Scientist: A tyrosine on one of the target's strands sits in the middle of this site, between a proline-containing loop and a patch of aromatic side chains. The target is a BrnT family toxin from an Acidobacteriota bacterium: MFRWDESKREKVIAEHGVDFAGIEDVFDDPFGVYYDDFNHSGEEMRYAVIGKTARYGLVILIFSAQGEEIRFITARRAEKWMVKKYERQRKRY

The starting binder is a nanobody, numbered sequentially rather than by an antibody scheme: EVQLVESGGGLVQAGGSLRLSCAASGSFRMRLTSRWYRQAPGKQRELVASILADGRTFYVDSVKGRFTISRDNAENTLYLQMNSLKPEDTAVYYCWDLRAMLSGADYWGQGTQVTVSS

Colleague: That tyrosine is Tyr34, and the binder's CDR3 lies across it. Every structure and outcome here is computed, not measured. Each round is compared with the parent, the best design so far.

Scientist: What happens with arginine 35 to tryptophan in CDR1, plus serine 50 to valine in CDR2?

Colleague: Predicted affinity decreases. The binder's Arg35 hydrogen-bonds to the backbone of target Pro30 and Gly32, and its Ser50 rests against Pro30. The variant has no reliably modelled position, so neither replacement can be singled out.

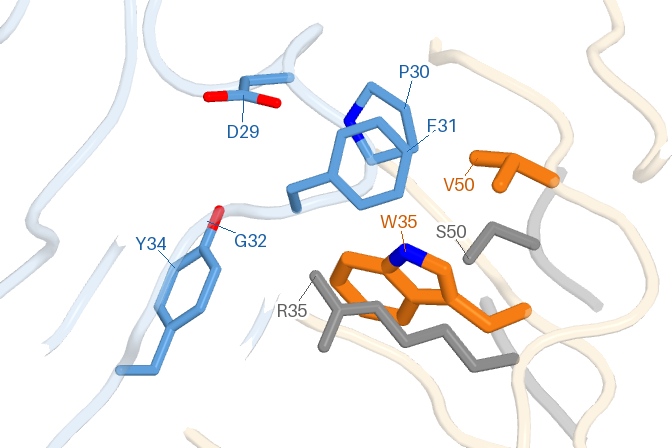
Arginine 35 to tryptophan and serine 50 to valine near target Pro30 and Gly32, with old side chains gray, new ones orange and the target blue. Throughout, dashed lines are the polar contacts of just the one model drawn; the discussion ignores those that don't recur across predictions.

Scientist: And serine 27 to lysine in CDR1, with methionine 101 to valine in CDR3?

Colleague: That pair is expected to hurt. The serine only grazes target Glu68, while the methionine lies against Tyr34 and Tyr47. Valine may be too short for them, but the new arrangement is uncertain.

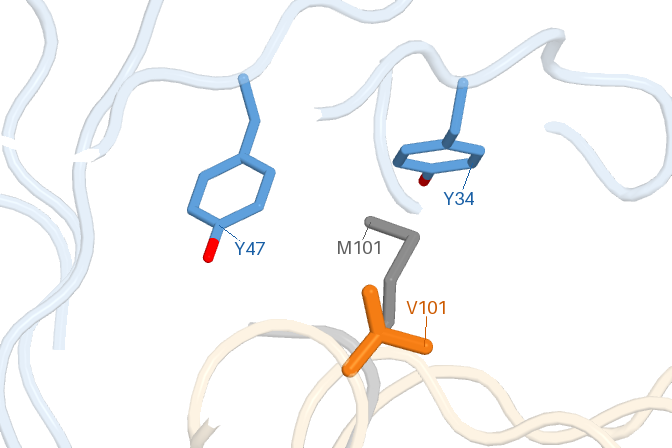
Methionine 101 to valine, beside target Tyr34 and Tyr47.

Scientist: What about leucine 102 to methionine, in CDR3?

Colleague: Predicted affinity increases greatly, and this becomes the parent. Methionine keeps leucine's contacts with target Tyr47, Phe63, Ala65 and Ile70, and adds a backbone hydrogen bond to Tyr47. Binder Arg35 also reaches Tyr34, and binder Leu98 reaches Phe63. A flexible, unbranched side chain probably lets the loop settle better into this hydrophobic patch.

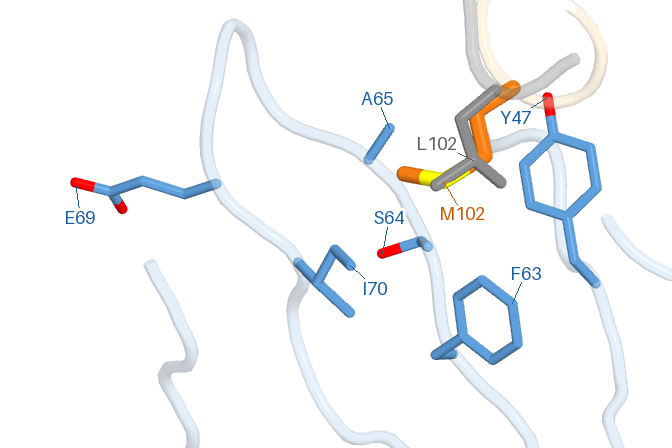
Leucine 102 to methionine, among target Tyr47, Phe63, Ala65 and Ile70.

Scientist: Leucine 52 to asparagine in CDR2, with leucine 98 to phenylalanine in CDR3?

Colleague: That is predicted to be very damaging. The first leucine covers target Asp28 and Pro30, and the second sits among Phe27, Tyr34 and Phe63. Lost nonpolar surface or crowding could be responsible, but the variant cannot be placed with confidence.

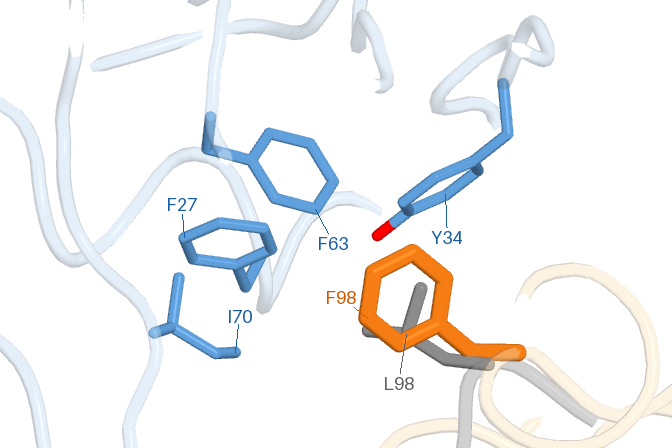
Leucine 98 to phenylalanine, near target Phe27, Tyr34 and Phe63.

Scientist: How does threonine 33 to valine in CDR1 fare, with alanine 53 to glycine in CDR2?

Colleague: The pair is expected to help, and both carry forward. Valine gives up threonine's hydrogen bond to the backbone of target Phe27 and merely brushes Phe27 and Tyr34. Position 53 makes no lasting contact either way, so the contacts don't explain the gain.

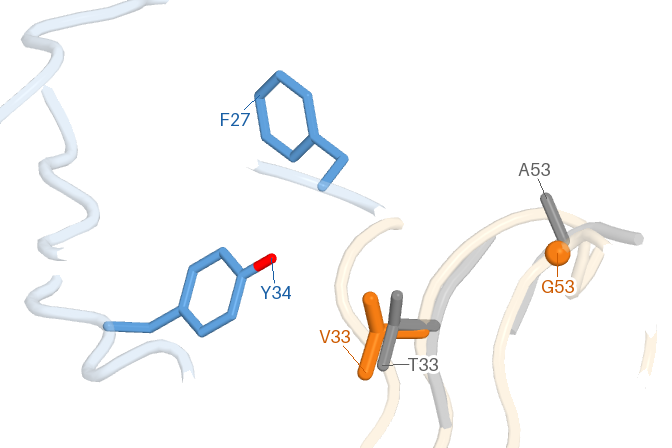
Threonine 33 to valine and alanine 53 to glycine, with target Phe27 and Tyr34.

Scientist: Phenylalanine 58 to leucine in CDR2, and methionine 101 to tryptophan?

Colleague: This is expected to be a much weaker binder. In the parent, the phenylalanine meets target Pro30 and Tyr93, and the methionine meets Asp36 and Tyr47. No dependable pose emerges, and either replacement might spoil the fit.

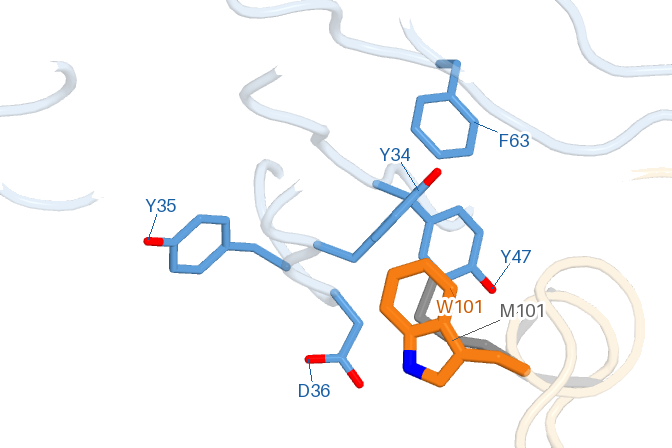
Methionine 101 to tryptophan, near target Tyr34, Asp36 and Tyr47.

Scientist: What does arginine 35 to lysine do?

Colleague: It comes out behind in the prediction. Lysine still hydrogen-bonds to the backbone of target Pro30 and Gly32, but loses Tyr34. Arginine's broad, flat tip seems to offer something beyond positive charge.

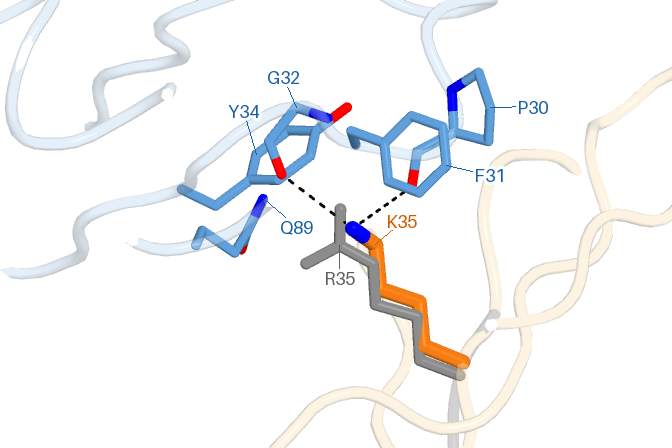
Arginine 35 to lysine, near target Pro30, Gly32 and Tyr34.

Scientist: And methionine 101 to lysine?

Colleague: Predicted affinity decreases sharply, despite a new salt bridge to target Asp36 and a backbone hydrogen bond to Tyr47. Binder Tyr107 loses its hold on Asp36, and binder Asp54 ends up near the like-charged target Asp28. The salt bridge may not repay those changes, or the cost of taking a charge out of water.

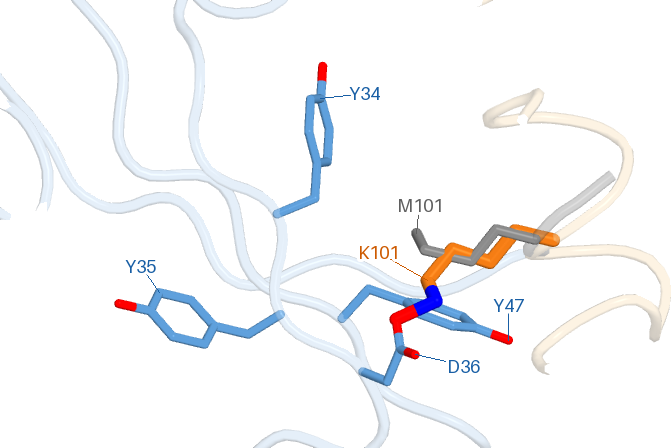
Methionine 101 to lysine, beside target Asp36 and Tyr47.

Scientist: Aspartate 54 to serine, in CDR2?

Colleague: That is predicted to be advantageous, giving a new parent. Aspartate has no stable partner, whereas serine hydrogen-bonds to target Asp28. Binder Arg56 gains a salt bridge to Asp28 and a hydrogen bond to its backbone, and binder Leu32 meets Phe2. Removing a negative charge probably lets CDR2 approach this acidic spot.

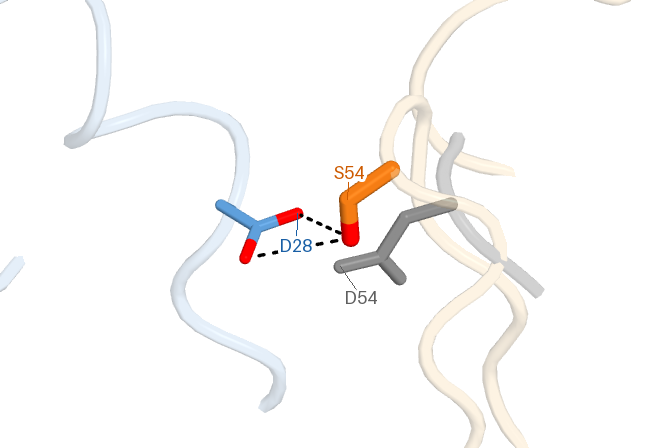
Aspartate 54 to serine, beside target Asp28.

Scientist: What about valine 33 to serine?

Colleague: It is expected to hurt, so valine stays. Serine skims target Tyr34 but no longer Phe27. Binder Leu32 also loses Phe2, and binder Met101 loses Asp36. Valine's nonpolar bulk may support the surrounding loops.

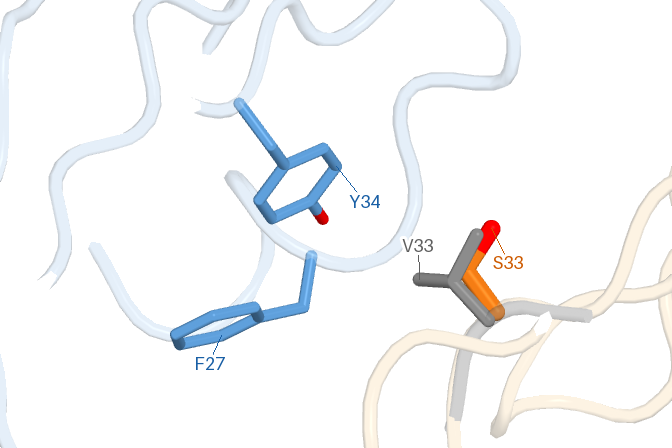
Valine 33 to serine, near target Phe27 and Tyr34.

Scientist: Leucine 52 to asparagine, this time with methionine 102 to leucine?

Colleague: That comes out far behind in the prediction. Asparagine hydrogen-bonds to the backbone of target Asp28 but gives up Asp29 and Pro30. Leucine at 102 loses target Ser64 and the backbone bond to Tyr47. The earlier round at 102 suggests that this reversal contributes, leaving asparagine's share unknown.

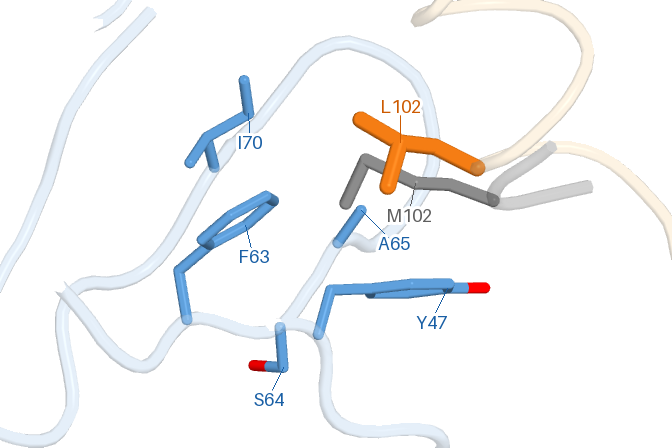
Methionine 102 to leucine, among target Tyr47, Phe63, Ser64 and Ile70.

Scientist: How about leucine 32 to tyrosine, in CDR1?

Colleague: It is predicted to be tolerated, with no gain, so the parent stands. Both side chains lie against target Phe2 and Ile70. Tyrosine adds a hydrogen bond to the backbone of Met1, but a bond to a potentially mobile chain end may be worth little.

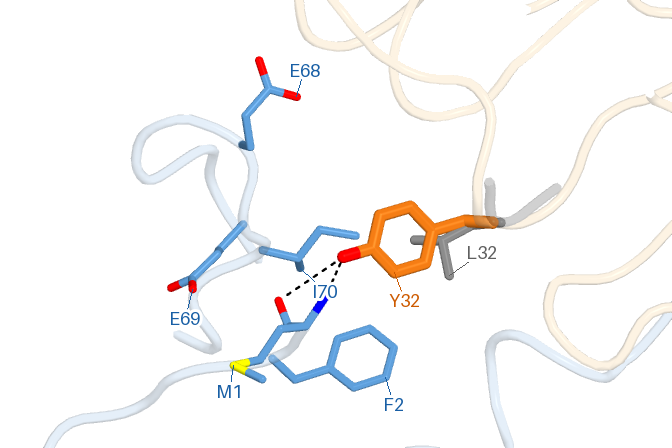
Leucine 32 to tyrosine, near target Met1, Phe2 and Ile70.

Scientist: Methionine 30 to phenylalanine in CDR1, with alanine 105 to glycine in CDR3?

Colleague: This is expected to be a weaker binder. Neither position consistently touches the target before or after, so the contacts give no reason. Loop shape is one possibility.

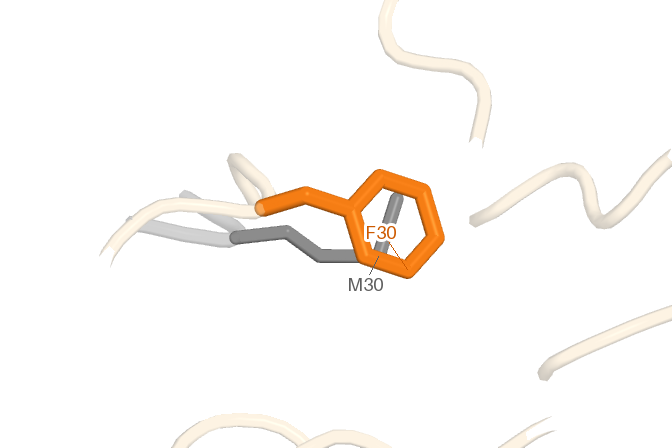
Methionine 30 to phenylalanine, with no target residue close enough to draw.

Scientist: Arginine 29 to histidine in CDR1, alongside leucine 32 to tyrosine?

Colleague: Predicted affinity is essentially unchanged, and neither is kept. Histidine, like arginine, only grazes target Glu68, and tyrosine repeats its contacts with Met1, Phe2 and Ile70.

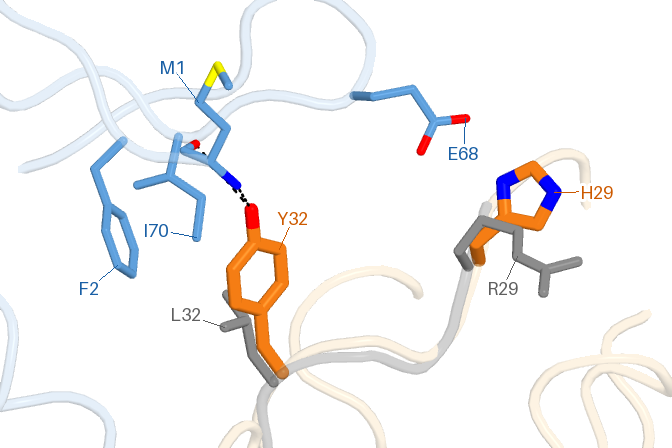
Arginine 29 to histidine and leucine 32 to tyrosine, near target Phe2, Glu68 and Ile70.

Scientist: And arginine 31 to isoleucine, also in CDR1?

Colleague: It comes out level in the prediction and is not adopted. Neither side chain has a regular partner on the target, which probably explains why such different chemistry matters so little.

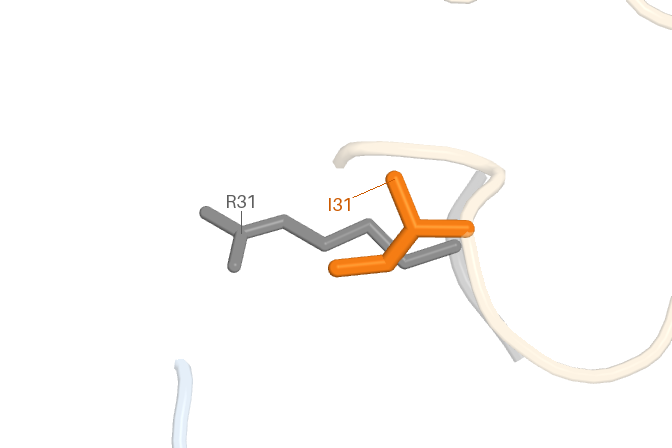
Arginine 31 to isoleucine, with no target residue close enough to draw.

Scientist: What if arginine 31 to isoleucine joins leucine 32 to tyrosine?

Colleague: The combination is predicted to be tolerated, leaving the parent in place. Isoleucine stays clear of the target, and tyrosine again reaches Met1. Binder Val33 settles against Tyr34 and binder Leu98 against Ile70, without apparent benefit.

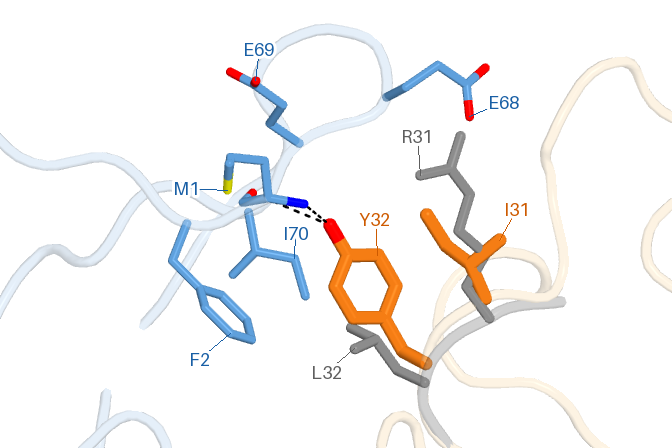
Arginine 31 to isoleucine and leucine 32 to tyrosine, with target Met1, Phe2 and Ile70.

Scientist: Arginine 35 to leucine?

Colleague: That is expected to hurt badly. Leucine cannot donate side-chain hydrogen bonds to target Pro30 and Gly32, and it loses Tyr34 too. Binder Arg56 drops its salt bridge to Asp28, while binder Met101 and Tyr107 leave Asp36. Since lysine keeps those hydrogen bonds and suffers less, they probably help anchor the interface.

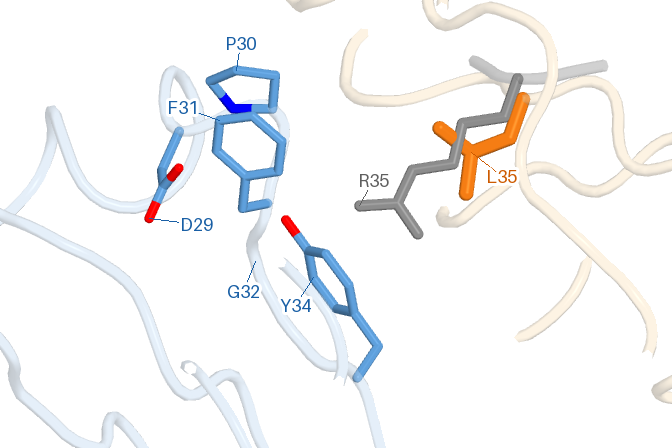
Arginine 35 to leucine, near target Pro30, Gly32 and Tyr34.

Scientist: Leucine 52 to serine, with arginine 99 to serine in CDR3?

Colleague: Predicted affinity decreases steeply. Serine at 52 hydrogen-bonds to target Asp28 but abandons Asp29 and Pro30. At 99, the hydrogen bond to the backbone of target Gly67 disappears. Either loss could matter.

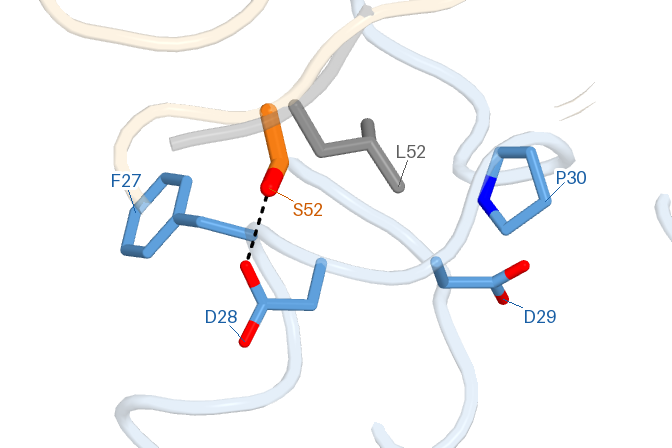
Leucine 52 to serine, near target Asp28, Asp29 and Pro30.

Scientist: And leucine 32 to tyrosine with alanine 105 to glycine?

Colleague: That is expected to neither help nor hurt, so the parent remains. Tyrosine makes its usual contacts with target Met1, Phe2 and Ile70, and glycine has none that persist. This hints that phenylalanine at 30 caused the earlier decline, though it never appears alone.

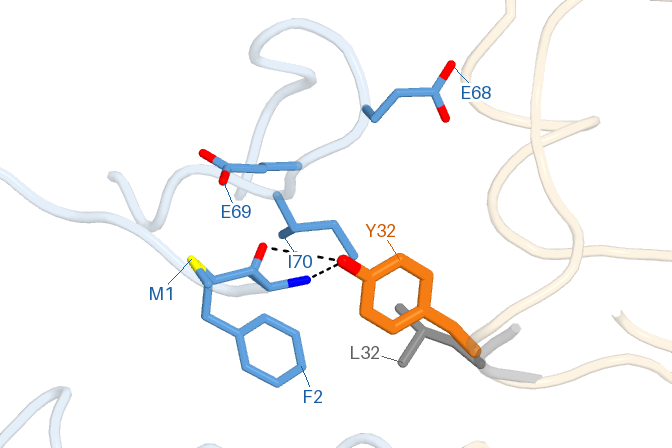
Leucine 32 to tyrosine, beside target Met1, Phe2 and Ile70.

Scientist: Which design is best overall?

Colleague: It carries leucine 102 to methionine, threonine 33 to valine, alanine 53 to glycine and aspartate 54 to serine. Its interface is confidently modelled, and it is expected to be a much stronger binder than the start: EVQLVESGGGLVQAGGSLRLSCAASGSFRMRLVSRWYRQAPGKQRELVASILGSGRTFYVDSVKGRFTISRDNAENTLYLQMNSLKPEDTAVYYCWDLRAMMSGADYWGQGTQVTVSS

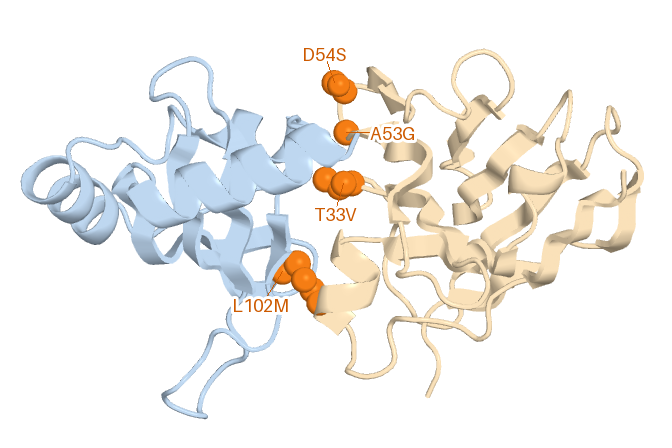
The final complex, with the target pale blue, the binder pale orange and side chains that differ from the start as orange spheres.

Scientist: So what does this target want from a binder?

Colleague: The predictions favor hydrophobic CDR3 side chains over the target's strands. Binder Trp96 and Leu98 cover Tyr34, Met101 lies along Tyr47, and methionine suits the Phe63 and Ile70 patch better than leucine at 102. They favor arginine at 35 for the backbone of target Pro30 and Gly32, valine over serine at 33, and a small, neutral hydrogen-bond donor at 54, where it joins binder Arg56 at target Asp28.

They argue against lysine at 101, a nonpolar residue at 35 and negative charge near target Asp28. Making binder Leu52 polar also looks risky, though that evidence comes only from paired replacements. Binder positions 29, 31 and 32 appear more forgiving, and an extra hydrogen bond or salt bridge does not by itself ensure higher predicted affinity.